# Editing a minibinder against an SRPBCC family protein

The starting design was an 89-residue minibinder that laid its strands and connecting loops against helices and loops of the target, an SRPBCC family protein from Rhodobacterales. All structures and binding effects described here were computed, not measured.

Target sequence: MSDRPVILSTHLSAPPEEVWALLMRPATLEHVAAPLLRFRPEGPPLPERWQEGAWRVRLRGPLGLPLGWQEIRVSFPEAPPPMRRLRDAGRGALARRWDHVIEIAPEGAGTRYTDRVTVEAGWLTPAIRLFARIFYAHRQRRWRRLLSRETRRRDRDAPPPA

Starting design: MKVYEVELPDGRVVKVYKDKFGLIRFKVGNKYFLIDEGKLELSANAAEQLAKAADSEKEIEIEFADGSKYYAKVSRYGKNRYYVEVRKK

Structure prediction before any mutation:
């Protein structure tokens, strides 16, 4: 096997249950992926909450650059407690395999969040791996910002609404 | 973000928040709840049932505002913070 995964990890400043609840929303995917990737469903719309299944989308890059079709194929692999996993066994025009596993686990008062992705795109694999590393670093930065805003809202008042 | 109110049988008014990601949040007394289901509107009875069951490890049946019934599993994840997973009956 020659497809070494791209692995990035970060600390998120919310408990794993709150991170998991957000992660289960396709709206969160759209938020953290923008503007590097945007998703337009083809056929059934994305669910409000992820479930096992597959969805077809069209990808758009920066400035609206069309990047072709992508299949999002969601599952929830069993993980050693207290870890939780969400897998997208993806594929599309950019890569015949874009297999992405998100792992979360408790870390202090917050969460250790890891993106683990395996890419197969033939001779383009090294370039696509570099893009994946940039993309998931961007997503993790957006996650950190999202949860920092939530933390500030909680600190200003009695328990915050959002 | 959507905000609405429900009135508990004891007269207390509970503000319910639904964020842009579809998560439902509310507070009863000092107990804070996060519900992992974005399509539903919380009823007063469901809010009261969740508050009563917060420290139990048992799955309970709740009814949302539209009359639909779900099994709810409540888990404590912090001081006075509770996570609610629901599945349709």
């Amino acid at each position: 096997m020659s497809d070494r995964p791209v692995i990035l990890s970060t600390h998120l400043s919310a408990p794993p249950e709150e991170v998991w609840a957000l992660l289960m929303r396709p709206a969160t995917l759209e938020h953290v992926a923008a503007p590097l990737l945007r998703f337009r469903p083809e056929g059934p719309p994305l669910p409000e909450r992820w479930q096992e299944g597959a969805w077809r989308v069209r990808l758009r890059g920066p400035l609206g650059l069309p990047l072709g079709w992508q299949e999002i194929r969601v599952s929830f692999p069993e993980a050693p407690p207290p870890m939780r996993r969400l897998r997208d066994a993806g594929r599309g025009a950019l890569a015949r395999r874009w297999d992405h596993v998100i792992e979360i686990a408790p870390e202090g008062a917050g969460t250790r969040y890891t993106d683990r992705v395996t890419v197969e795109a033939g001779w383009l694999t090294p370039a696509i791996r570099l893009f994946a590393r940039i993309f998931y670093a961007h997503r993790q930065r957006r996650w950190r910002r999202l949860l920092s805003r939530e933390t500030r809202r909680r600190d200003r008042d009695a328990p915050p609404p959002a | 973000m959507k905000v609405y109110e429900v009135e508990l049988p004891d007269g207390r008014v509970v503000k319910v928040y639904k964020d842009k990601f579809g998560l439902i949040r509310f507070k009863v007394g000092n107990k804070y709840f996060l519900i992992d289901e974005g399509k539903l509107e919380l009823s007063a009875n469901a809010a009261e049932q969740l508050a009563k069951a917060a420290d139990s490890e048992k799955e309970i049946e709740i009814e949302f505002a539209d009359g639909s019934k779900y099994y709810a599993k409540v888990s404590r994840y912090g001081k006075n913070r509770y996570y609610v997973e629901v599945r349709k009956k």

Binder Phe21 reached from a loop into a largely nonpolar patch on the target's helices, with binder Leu23 alongside. Binder Asp36 paired with target Arg25 and Arg49, while binder Leu34, Tyr77 and Tyr83 lay around target Glu17 and Glu18. Binder Lys27 rested on target Pro159. Each step was made on, and compared with, the working design, meaning the best design up to that point.

## The target's charged loops

The first step was Tyr17Met/Asp36Lys. Binder Tyr17, on strand 2, had no consistent target contact, whereas Asp36, on strand 4, sat against target Ala21 and Arg49 and formed salt bridges with target Arg25 and Arg49. In the prediction, the pair seemed to hurt binding, and it was dropped. The variant could not be placed reliably on the target. A lysine facing arginines would plausibly turn attraction into repulsion, although this step did not separate the two edits.

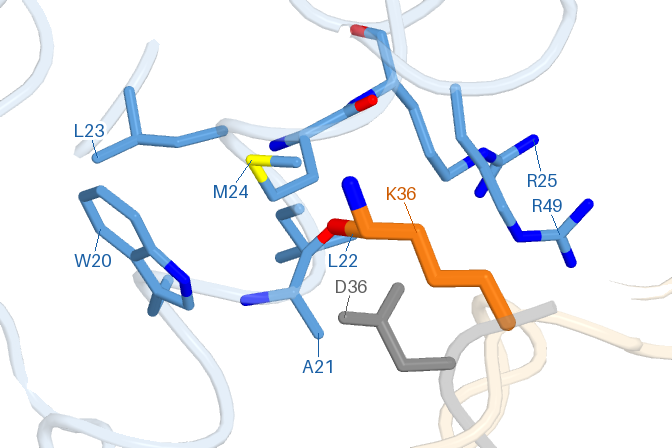
Binder Asp36Lys near target Ala21, Arg25 and Arg49, with the old side chain in gray, the new one in orange and target residues in blue. The close-ups each come from a single predicted structure, whose polar contacts are dashed; some don't hold up in repeat predictions, and the text doesn't count them.

Gly38Glu added an acidic side chain to a binder loop, where the glycine had only grazed target Arg25 and Glu48. The model expected binding to fall, and the working design kept its glycine. Where the glutamate sat was uncertain. It may have been repelled by target Glu48, or the loop may have needed a backbone shape that glycine adopts more easily than other residues.

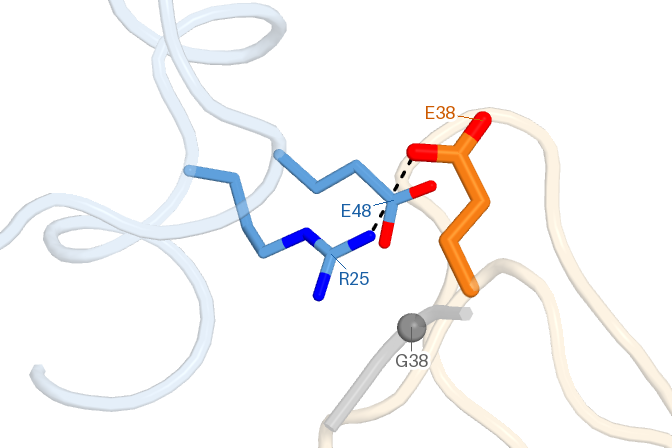
Binder Gly38Glu with target Arg25 and Glu48.

Gly38Lys placed the opposite charge at that same lightly touching position. This edit was predicted to be harmful and was discarded, with no dependable view of its contacts. Because both charges fared worse, a need for glycine's small size or backbone freedom was a likelier explanation than charge alone.

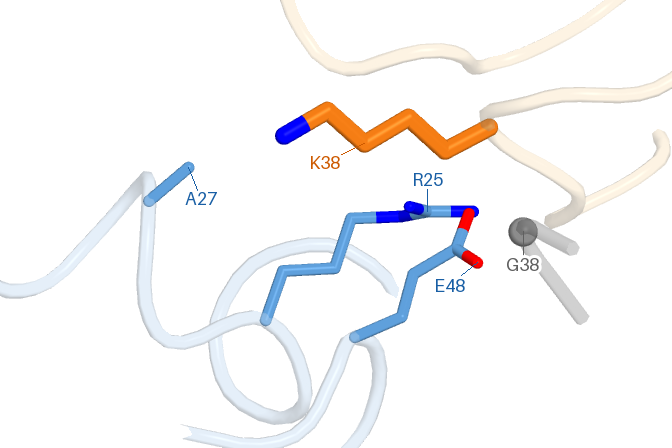
Binder Gly38Lys with target Arg25, Ala27 and Glu48.

## The nonpolar patch and the charges around it

Phe21Tyr added a hydroxyl to the binder ring that nestled among target Leu22, Ala27, Thr28, His31 and Leu146. The variant showed poorer predicted binding, so phenylalanine stayed. The model did not settle on a bound arrangement. Burying a hydroxyl is costly unless it finds a hydrogen-bond partner, and this patch may have offered neither a partner nor spare room.

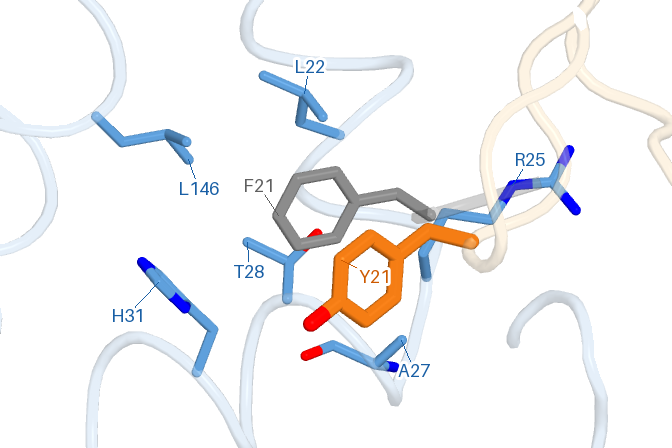
Binder Phe21Tyr, overlaid on the earlier design's pose, among target Leu22, Ala27, Thr28, His31 and Leu146.

Asp19Glu lengthened an acidic side chain on binder strand 2 that had no lasting contact with the target. The edit seemed to hurt computed binding and was not kept. Its placement was unreliable, and the contacts did not explain the loss.

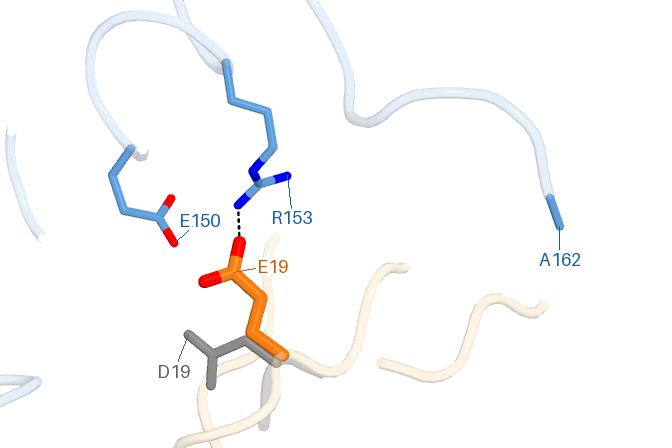
Binder Asp19Glu with target Glu150, Arg153 and Ala162.

Arg81His changed a residue on binder strand 7 whose positive charge lay close to that of target Arg154. The model expected binding to hold about level, and the working design remained as it was. The histidine's contacts could not be established. Any relief from repulsion may have been small, or offset by losing something else the arginine offered.

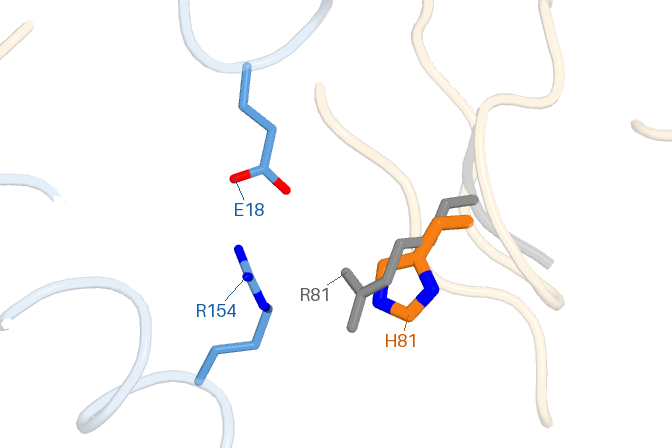
Binder Arg81His with target Glu18 and Arg154.

Asp36Asn/Glu85Asp neutralized the binder aspartate that bridged to target Arg25 and Arg49, and shortened a strand 7 glutamate that just brushed target Arg84. For modelled binding, the pair was harmful, and it was set aside. No trustworthy pose emerged. Asparagine has nearly the shape of aspartate but cannot form salt bridges, which could explain the loss, though Glu85Asp may have contributed.

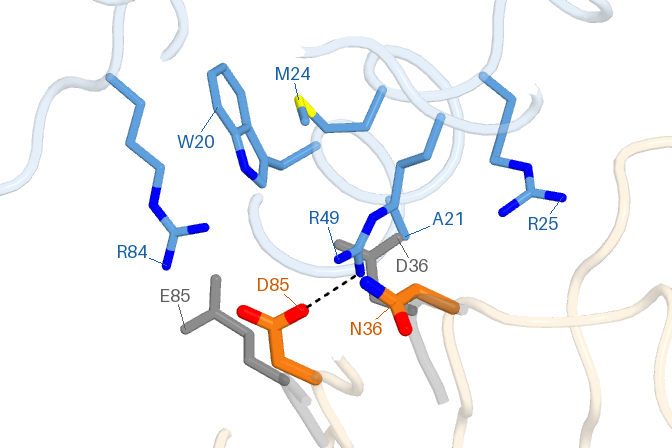
Binder Asp36Asn/Glu85Asp with target Arg25, Arg49 and Arg84.

Asp36Ser changed that salt-bridging aspartate alone, to a small polar residue. The variant showed poorer computed binding and was dropped. Its position on the target was also uncertain, but this time the effect belonged to one edit. The lysine, asparagine and serine variants had all given up the negative charge, suggesting that the target's arginines favored an acidic partner here.

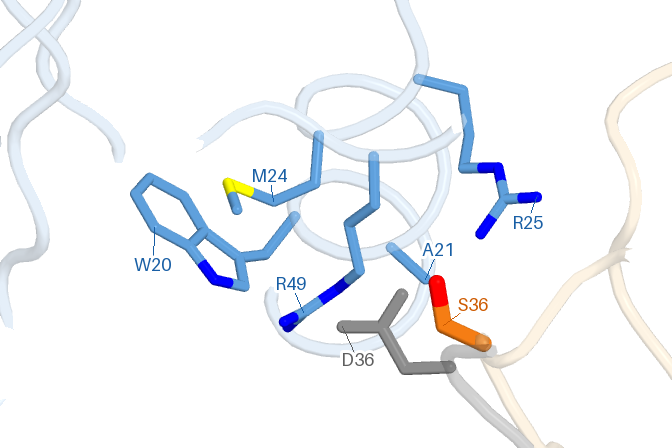
Binder Asp36Ser with target Ala21, Arg25 and Arg49.

## The helices bearing target Glu17 and Asp157

Tyr83Lys replaced a ring on binder strand 7 that had leaned on target Glu17. In the prediction, the edit seemed to help binding, and it entered the working design. The lysine still lay against Glu17, although it also came near the like charge of target Arg84. Attraction to the glutamate probably outweighed that repulsion.

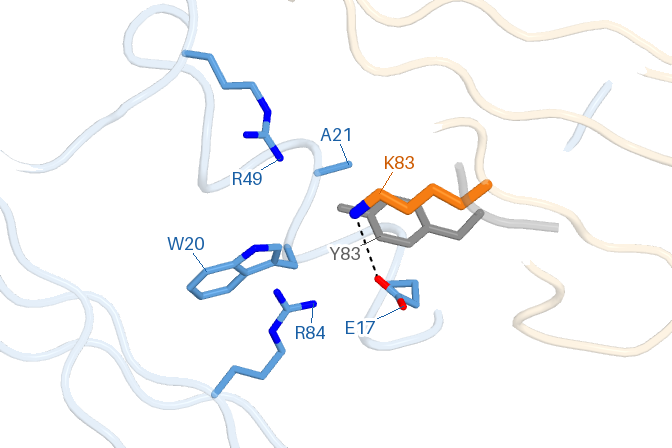
Binder Tyr83Lys with target Glu17, Trp20 and Arg84.

Tyr17Arg/Lys39His came next. Binder Tyr17 still had no regular partner on the target, and binder Lys39, in a loop, rested against target Glu48. The model expected binding to rise, and both edits were carried forward.

The new contacts were faint: binder Arg17 skimmed target Arg154 and Asp157, and binder His39 skimmed Glu48. Elsewhere, binder Asp19 and Glu37 were no longer close to the like charges of target Glu150 and Glu48, respectively. Less repulsion between acidic groups may have helped, but neither edit could be credited on its own.

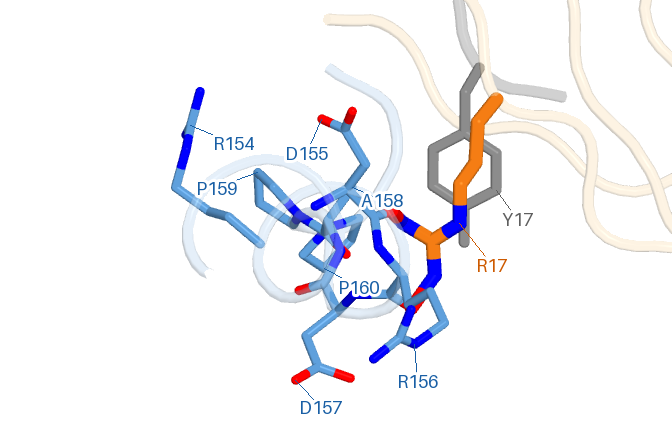
Binder Tyr17Arg with target Arg154, Arg156 and Asp157.

Leu34Phe enlarged a nonpolar residue on binder strand 4 that had contacted target Glu18. The edit was predicted to be beneficial and was kept. The ring spread across target Glu17, Glu18 and Ala21, probably covering this helix more fully than leucine had. Even glutamates offer nonpolar surface, along the carbon atoms that lead to their charged tips.

Other contacts shifted too. Binder Arg17 gained a salt bridge with target Asp157, binder Arg81 settled against target Pro15, and binder Lys83 was no longer close to target Arg84.

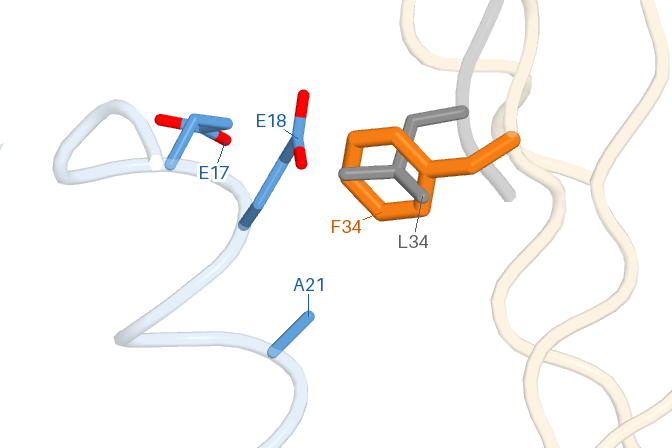
Binder Leu34Phe with target Glu17, Glu18 and Ala21.

Lys27Tyr altered a residue on binder strand 3 that, in the current working design, made only glancing contact with target Arg154. The variant showed better predicted binding and became the working design. The tyrosine lay against target Arg154, Asp157, Ala158 and Pro159, where a helix gave way to a loop, and binder Arg81 also gained contact with Arg154. A flat ring likely suited this surface better than a flexible, positive lysine, since aromatic rings stack well on both proline and arginine.

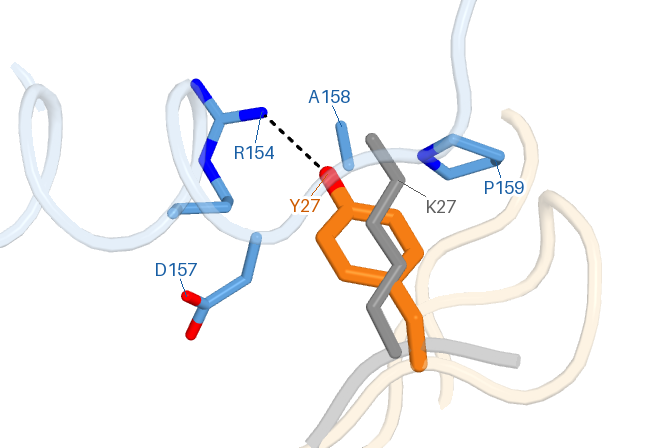
Binder Lys27Tyr with target Arg154, Asp157, Ala158 and Pro159.

Lys83Ile put a branched, nonpolar residue in place of the binder lysine, which by now both touched target Glu17 and formed a salt bridge with it. The edit seemed to hurt modelled binding, so lysine stayed. Isoleucine scarcely reached Glu17, binder Phe34 lost its own contact with that residue, and binder Asp19 again came near target Glu150. With lysine favored over both tyrosine and isoleucine, this position appeared to reward a long, positive side chain.

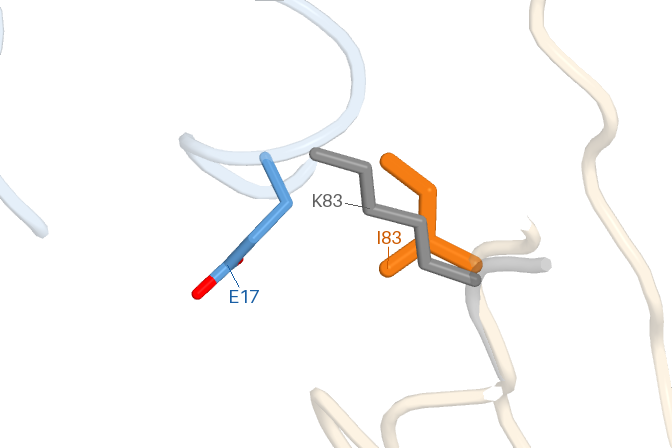
Binder Lys83Ile with target Glu17.

## Around target Arg154 and Pro159

Gly22Glu/Tyr32Asn edited binder strands 3 and 4. The glycine had lightly touched target Arg25, and the tyrosine had pressed against target Arg154. The model expected binding to fall sharply, and the pair was rejected. Binder Glu22 found no stable partner, binder Asn32 hardly reached Arg154, and binder Arg17 stopped packing against target Asp157. Losing the ring may have uncovered useful surface, and a side chain at position 22 may have disturbed the local fit, but the large drop could not be assigned to either edit.

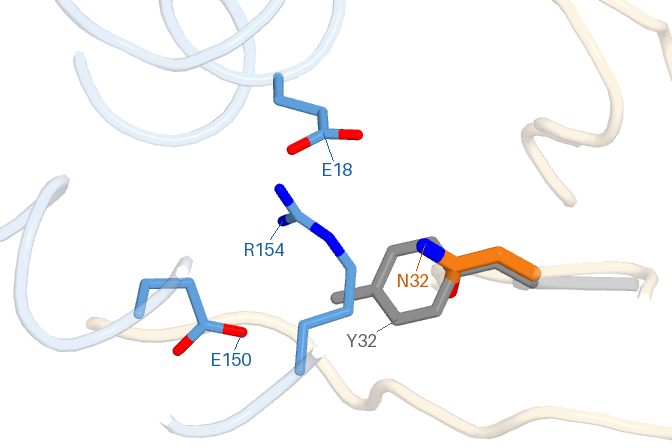
Binder Tyr32Asn with target Glu18, Glu150 and Arg154.

Tyr27His substituted a smaller ring for the binder tyrosine lying on target Arg154, Asp157, Ala158 and Pro159. For predicted binding, the edit was essentially inconsequential, and tyrosine was retained. Histidine touched the same residues, although a backbone hydrogen bond between binder Asp36 and target Arg49 disappeared. A flat ring therefore seemed more important here than tyrosine's hydroxyl.

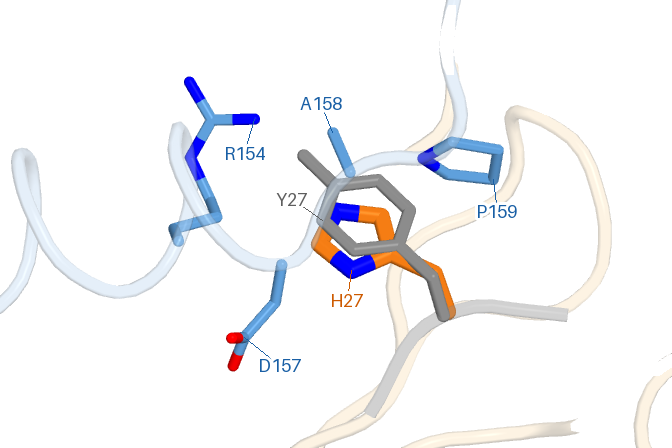
Binder Tyr27His with target Arg154, Asp157, Ala158 and Pro159.

Asn30Arg lengthened a binder loop residue that had just reached target Pro159. The variant showed roughly unchanged binding in the model and was not adopted. The arginine made fuller contact with Pro159, but contact near the end of the target chain may have been worth too little to offset restraining a long side chain.

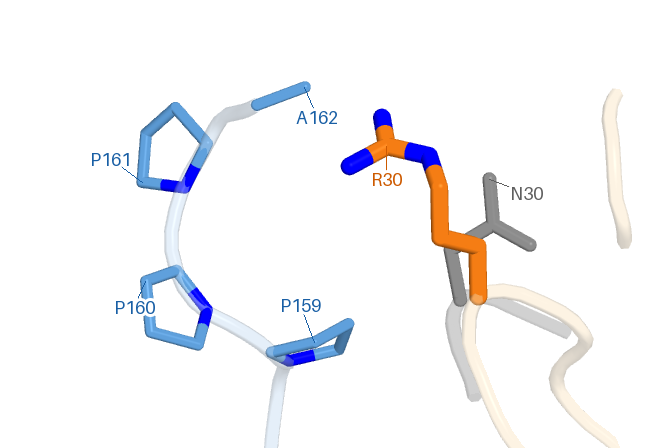
Binder Asn30Arg with target Pro159, Pro160, Pro161 and Ala162.

## The whole interface

The best design overall carried Tyr17Arg/Lys27Tyr/Leu34Phe/Lys39His/Tyr83Lys. It was predicted to bind far better than the starting design, and its interface was modelled with confidence.

Final design: MKVYEVELPDGRVVKVRKDKFGLIRFYVGNKYFFIDEGHLELSANAAEQLAKAADSEKEIEIEFADGSKYYAKVSRYGKNRYKVEVRKK

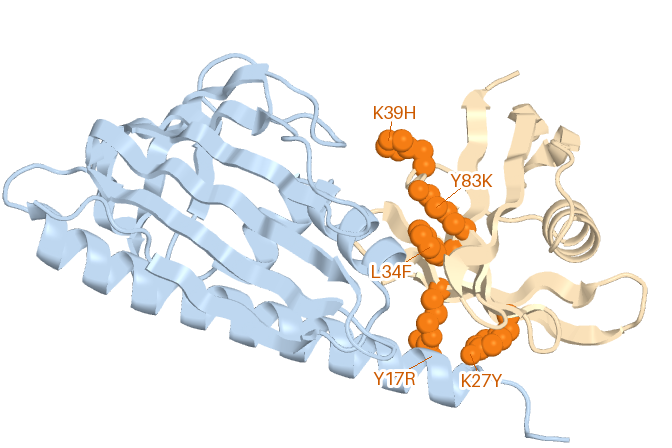
The whole final complex, with the target in pale blue, the binder in pale orange and side chains that differ from the start as orange spheres.

The predictions favored a binder that kept its original anchors: Phe21 in the patch around target Leu22 and Leu146, and a negative Asp36 paired with target Arg25 and Arg49. They also favored broad rings on the target's helices, with Phe34 over target Glu17, Glu18 and Ala21, and tyrosine or histidine at binder position 27 against target Arg154 and Pro159. Binder Tyr32 on target Arg154 and binder Tyr77 on target Pro15, Glu17 and Glu18 fitted that pattern, although the former was edited only in a pair and the latter never.

Positive charge was favored where it faced a target acid, most clearly binder Lys83 opposite Glu17. Binder Arg17, which ended in a salt bridge with target Asp157, and binder His39, which ended hydrogen-bonded to target Glu48, were supported only together.

On the binder, the predictions argued against removing the charge at position 36 or 83, adding a hydroxyl to Phe21, lengthening Asp19, putting a long charged residue in place of Gly38, and especially combining Gly22Glu with Tyr32Asn.